Student: The target is a RidA family protein from Acidobacteriota, with this sequence: MTLRRITCLLLVLTFSIAANAGDRKFIVKPRSGDRKALPFSEAVLVGNTLYIAGHIGLDAKTDLPPASAEDEARLVMDGIKQTVESAGMSMDDVVSMQIFCTDLKLYDTFNAVYKIYFHGDFPARAFIGTDKLLRNGHYEVLGVAVKRSQ

The starting nanobody, numbered sequentially along its chain, is: EVQLVESGGGLVQPGGSLRLSCAASGRTFSAYSMAWFRQAPGQEREFVAGINLKYGFLLYADSVRGRFTNSRDNSKNTLYLQMNSLRAEDTAVYYCAAARDRYIRAGDYNEETGYWGQGTLVTVSS

Tutor: Every structure and binding outcome here comes from computation, not experiment.

Student: The first candidate changes Tyr103 to Phe and Ile104 to Leu, both in the binder's CDR3. What happens?

Tutor: Computed binding is essentially unchanged, so the starting design remains our template. Phe103, like the tyrosine, only grazes the target around Gly88. Leu104 loses isoleucine's backbone hydrogen bond to that glycine and makes just light contacts nearby.

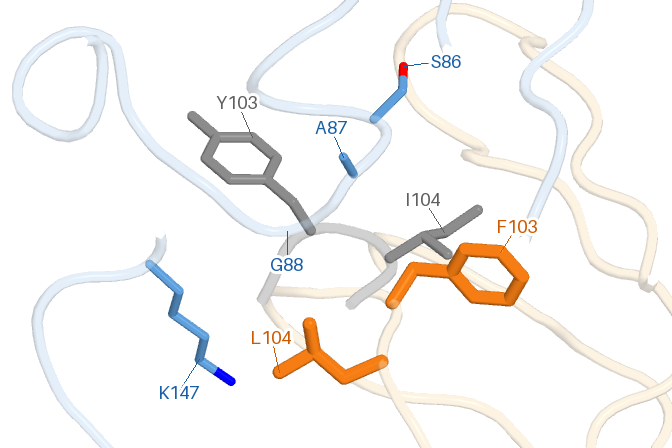
Tyr103 to Phe and Ile104 to Leu near target Ser86, Ala87, Gly88 and Lys147, with old side chains gray, new ones orange and target residues blue. The close-ups each come from a single predicted structure, whose polar contacts are dashed; the discussion ignores those that don't recur across predictions.

Student: What about Tyr103 to Gly?

Tutor: That is expected to enhance affinity, and it becomes the template. Glycine makes no stable contact, but the neighboring Arg102 gains a salt bridge to Glu85 on a target helix. Trading a little-used ring for flexibility may let the loop settle better.

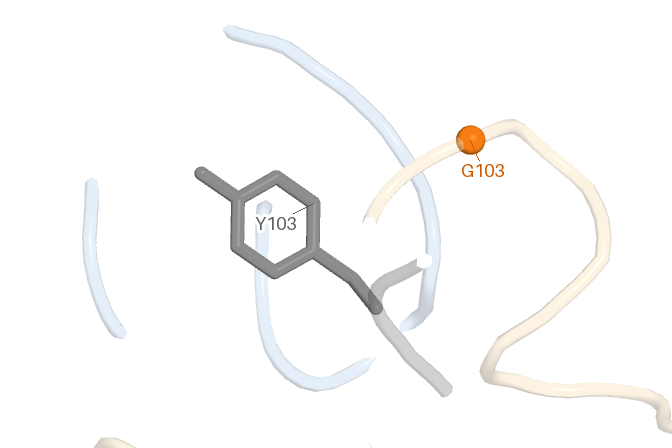
Tyr103 to Gly, with no target residue near enough to show.

Student: And Leu58 to Met in CDR2, with Arg102 to Tyr in CDR3?

Tutor: This candidate scores far below the template and cannot be placed reliably on the target. Leu58 had a backbone hydrogen bond to target Val28, and Arg102 paired with Glu85. Tyrosine cannot supply that positive charge, but either change could be responsible.

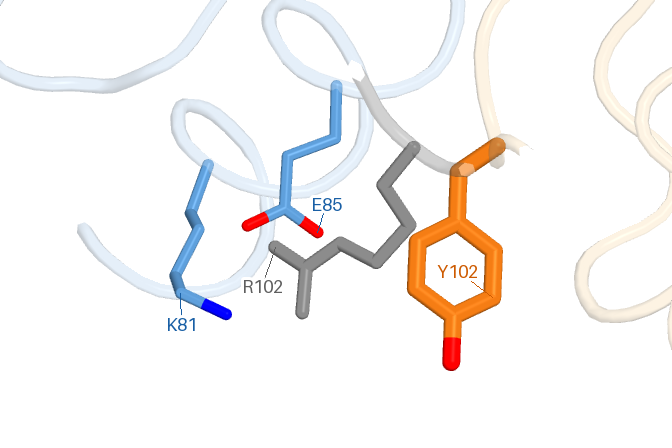
Arg102 to Tyr, overlaid on the template's pose beside target Lys81 and Glu85.

Student: Suppose we change Phe57 to Tyr in CDR2, plus Ile104 to Val and Gly107 to Ser in CDR3.

Tutor: Computed binding goes up, and all three carry forward. Tyr57 keeps phenylalanine's place against the target's Ile27, Lys29, Pro30, Glu42, Gln82, Thr83 and Ser86, a partly polar site that plausibly suits a hydroxyl. Val104 rests against target Ala87, whereas isoleucine only skimmed Gly88. Residue 107 still has no lasting contact, and binder Tyr32 loses a hydrogen bond to Glu85's backbone. No single change can claim the gain.

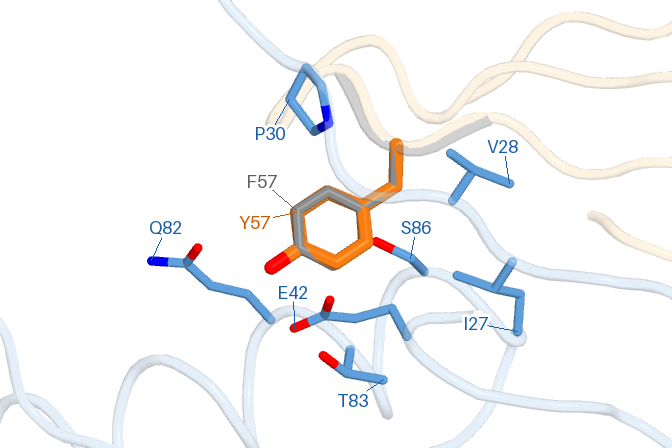
Phe57 to Tyr among target Ile27, Pro30, Glu42, Gln82, Thr83 and Ser86.

Student: How do Ala99 to Ser and Arg102 to Pro fare in CDR3?

Tutor: They make a poorer predicted binder, so the template stays. Position 99 has no steady contact either way. Proline gives up arginine's salt bridge to target Glu85 and hydrogen bond to the Met89 backbone, while binder Val104 and Arg105 also lose contacts. New contacts from binder Leu59 and Arg65 apparently cannot compensate.

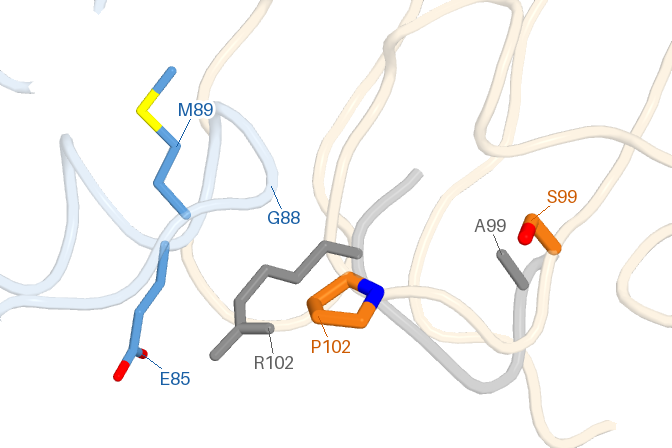
Ala99 to Ser and Arg102 to Pro, with target Glu85, Gly88 and Met89.

Student: What does Tyr55 to Phe do by itself in CDR2?

Tutor: It is expected to reduce affinity sharply. Tyr55 lies against the target's Gln82 and Glu85 and hydrogen-bonds to the glutamate; phenylalanine keeps only the Gln82 contact. Since just the hydroxyl is removed, its bond to the carboxylate probably matters a great deal.

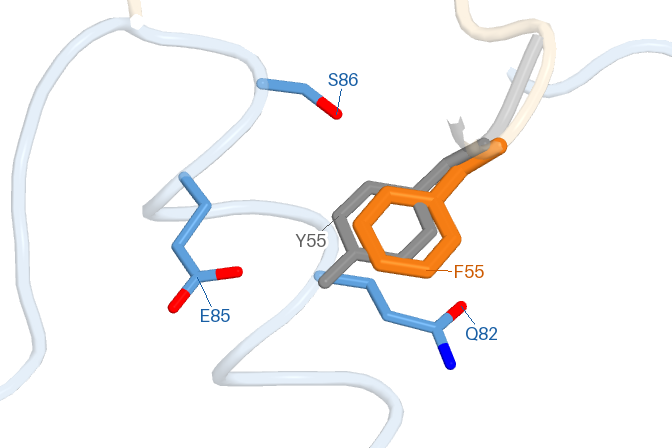
Tyr55 to Phe beside target Gln82, Glu85 and Ser86.

Student: Next is Asn52 to Ser in CDR2, with Val104 to Pro.

Tutor: The calculation strongly disfavors the pair. Ser52 keeps asparagine's contact with target Ser86 and adds a hydrogen bond, while Pro104 reaches target Lys25 as well as Ala87. However, binder Arg102 loses its Glu85 salt bridge, and binder Arg105 comes near the target's similarly charged Lys147. Proline may be bending the loop unfavorably.

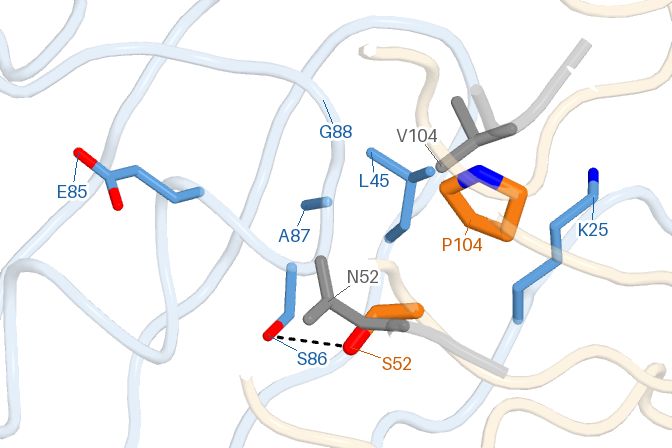
Asn52 to Ser and Val104 to Pro, with target Lys25, Leu45, Ser86 and Ala87.

Student: What if CDR3 takes Ala99 to Tyr, Arg102 to Pro, Arg105 to Met and Ala106 to Met?

Tutor: That is a better predicted binder and our new template. Arg105 had hydrogen bonds to the target's Gly47 backbone and Asn48; Met105 instead nestles against Leu45, Gly88 and Lys147. An uncharged, flexible chain may suit that leucine and lysine better. Binder Gly103 also gains a backbone hydrogen bond to Lys147, though Val104 leaves Ala87. Tyr99 makes no steady contact, and Met106 only brushes target Ser86. Pro102 again sacrifices the salt bridge, so that pairing seems dispensable in this combination.

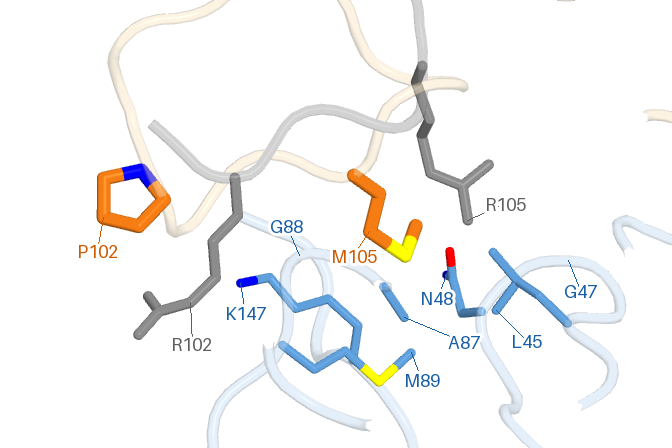
Arg102 to Pro and Arg105 to Met, with target Leu45, Gly47, Asn48, Gly88 and Lys147.

Student: Back in CDR2, how about Tyr55 to Leu and Leu58 to Ile?

Tutor: Computed binding goes down steeply, and no trustworthy pose emerges. Leucine cannot reproduce Tyr55's hydrogen bond to target Glu85, which fits the phenylalanine result. Ile58 may contribute too, since it puts a branch next to the backbone that bonded to target Val28.

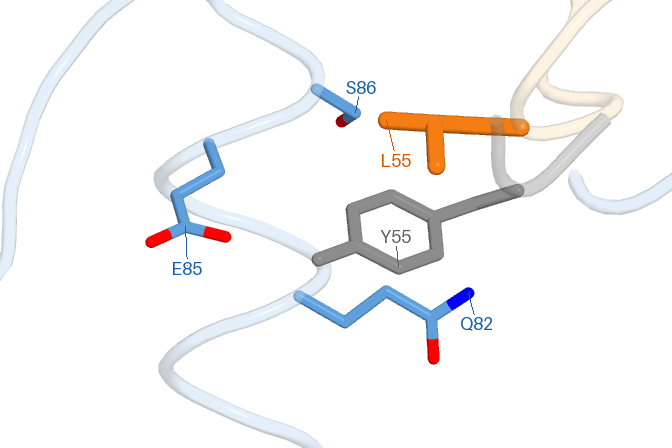
Tyr55 to Leu, with target Gln82, Glu85 and Ser86.

Student: And Tyr32 to Leu in CDR1, with Tyr55 to Ala?

Tutor: This also scores far below the template, with its placement uncertain. Both tyrosines hydrogen-bond to target Glu85 in the template, Tyr32 through the glutamate's backbone. Neither replacement has a hydroxyl, and alanine also lacks the ring that covered Gln82.

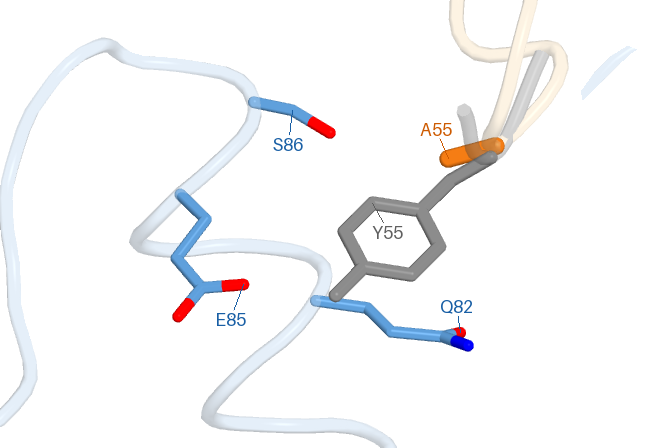
Tyr55 to Ala, with target Gln82, Glu85 and Ser86.

Student: What follows from Ala31 to Leu in CDR1 and Arg100 to Lys in CDR3?

Tutor: The calculation favors them, and both join the template. Neither position has a stable target contact before or after, so the contacts leave this gain unexplained.

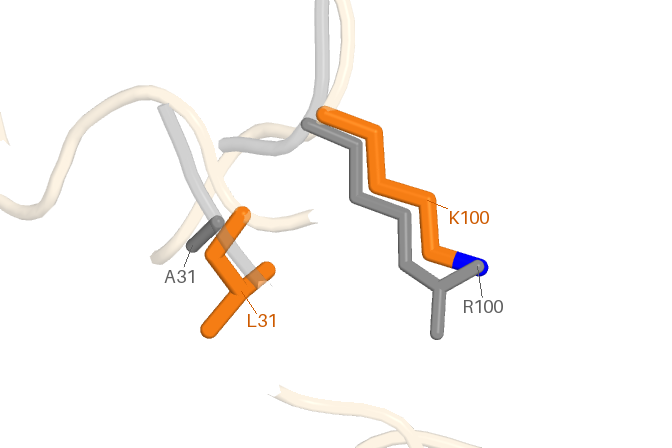
Ala31 to Leu and Arg100 to Lys, with no target residue within drawing range.

Student: Consider Tyr32 to Phe, along with Leu58 to Phe and Leu59 to His in CDR2.

Tutor: The result is a much poorer predicted binder. Residue 32 shifts from grazing target Glu85 to lying against Gly88. Phe58 keeps the Val28 backbone bond and adds contact with Pro30; His59 stays on Ile27 and bonds to Ser86's backbone. Despite these additions, binder Tyr57 loses a hydrogen bond it makes to Gln82 in the current template. That loss, or a polar histidine against hydrophobic Ile27, might explain the drop.

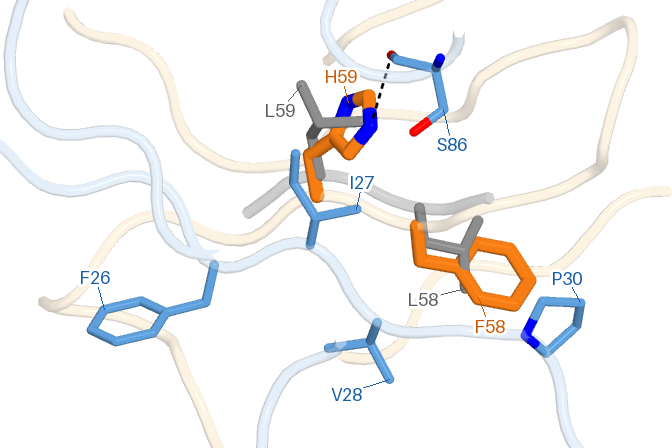
Leu58 to Phe and Leu59 to His near target Ile27, Val28, Pro30 and Ser86.

Student: What about Tyr57 to Trp alone?

Tutor: It scores well below the template, a large drop. Tryptophan keeps most of tyrosine's neighbors but loses target Pro30 and the Gln82 hydrogen bond. The larger ring probably fits poorly between the target's strand and helix, even though binder Tyr32 and Lys54 gain polar contacts with Glu85.

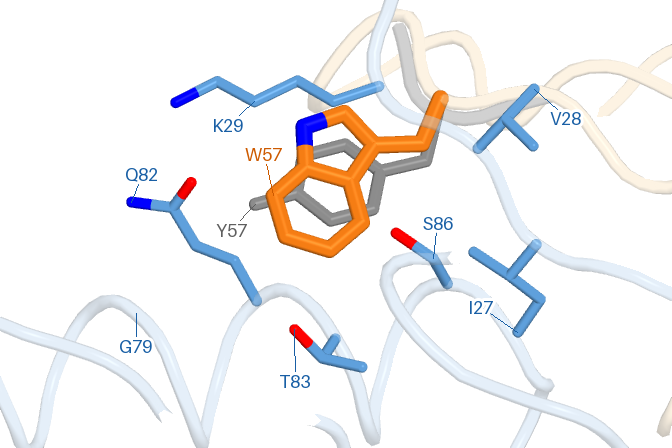
Tyr57 to Trp among target Ile27, Lys29, Gln82, Thr83 and Ser86.

Student: And Tyr55 to Phe combined with Leu58 to Ile?

Tutor: Computed binding goes down. Ile58 preserves the backbone bond to target Val28, but Phe55 again loses Glu85, and Tyr57's bond to Gln82 disappears. The missing hydroxyl is once more the likely cause.

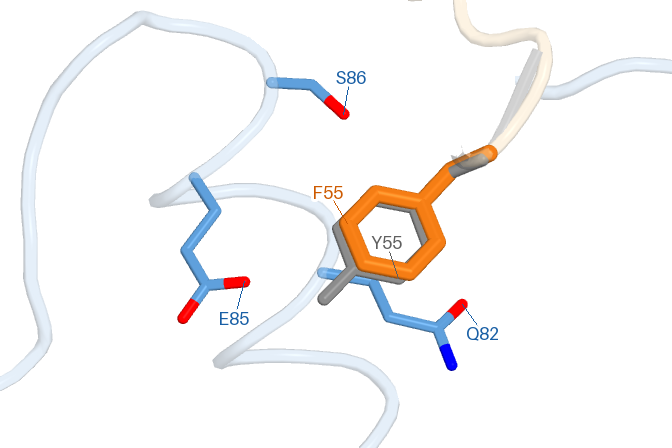
Tyr55 to Phe next to target Gln82, Glu85 and Ser86.

Student: How about Val104 to Tyr and Asp108 to Leu in CDR3?

Tutor: They are expected to reduce affinity greatly. Tyr104 loses valine's faint touch on target Gly88, and residue 108 trades a glancing contact with Asn48 for one with Lys25. Binder Gly103 and Met105 both let go of target Lys147, and Ser107 leaves Lys25. Met106 reaches Lys147 and Tyr32 bonds to Glu85's backbone, but the loop seems to sit less well overall.

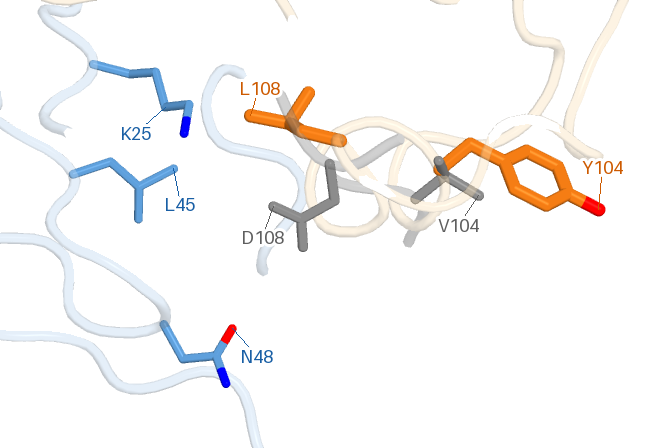
Val104 to Tyr and Asp108 to Leu, with target Lys25, Leu45 and Asn48.

Student: Which design comes out best, then?

Tutor: The template that gained Leu31 and Lys100. It scores far above the start, and its interface is predicted with confidence. Its sequence is: EVQLVESGGGLVQPGGSLRLSCAASGRTFSLYSMAWFRQAPGQEREFVAGINLKYGYLLYADSVRGRFTNSRDNSKNTLYLQMNSLRAEDTAVYYCAAYKDPGVMMSDYNEETGYWGQGTLVTVSS

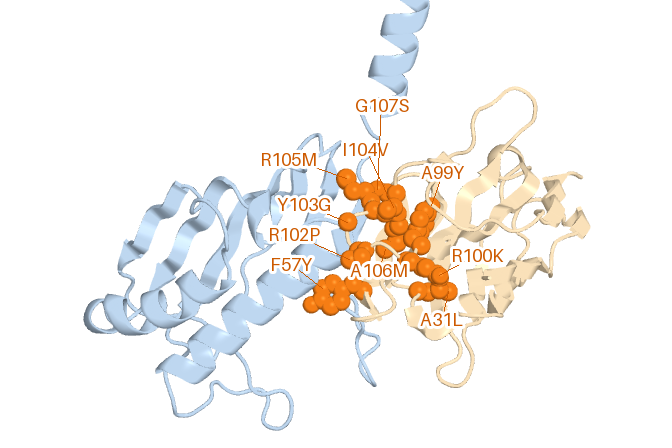
The final complex, with the target pale blue, the binder pale orange and side chains that differ from the start as orange spheres.

Student: What does this target want from a binder?

Tutor: The predictions favor two tyrosines in CDR2: Tyr55 bonding to target Glu85, and Tyr57 lying between strand and helix while bonding to Gln82. Around them, binder Asn52 meets Ser86 and hydrophobic Leu59 covers Ile27. The backbones of binder Leu58, Tyr60 and Asp62 pair with target Val28, Phe26 and Arg24, and Asp62 adds a salt bridge to that arginine. Framework Phe47 and Arg65 also contact this strand, though no framework position was varied.

In CDR3, the favored combination has a glycine at 103 whose backbone reaches target Lys147, an uncharged Met105 against Leu45 and Lys147, and small residues at 104 and 107.

The predictions argue against removing the hydroxyl at 55 or enlarging the ring at 57. More tentatively, since those changes came in groups, they disfavor replacing Leu58, Leu59 or Tyr32, or putting proline or tyrosine at 104. Extra contacts seem to help little when the tyrosine hydrogen bonds or the seating of CDR3 are lost.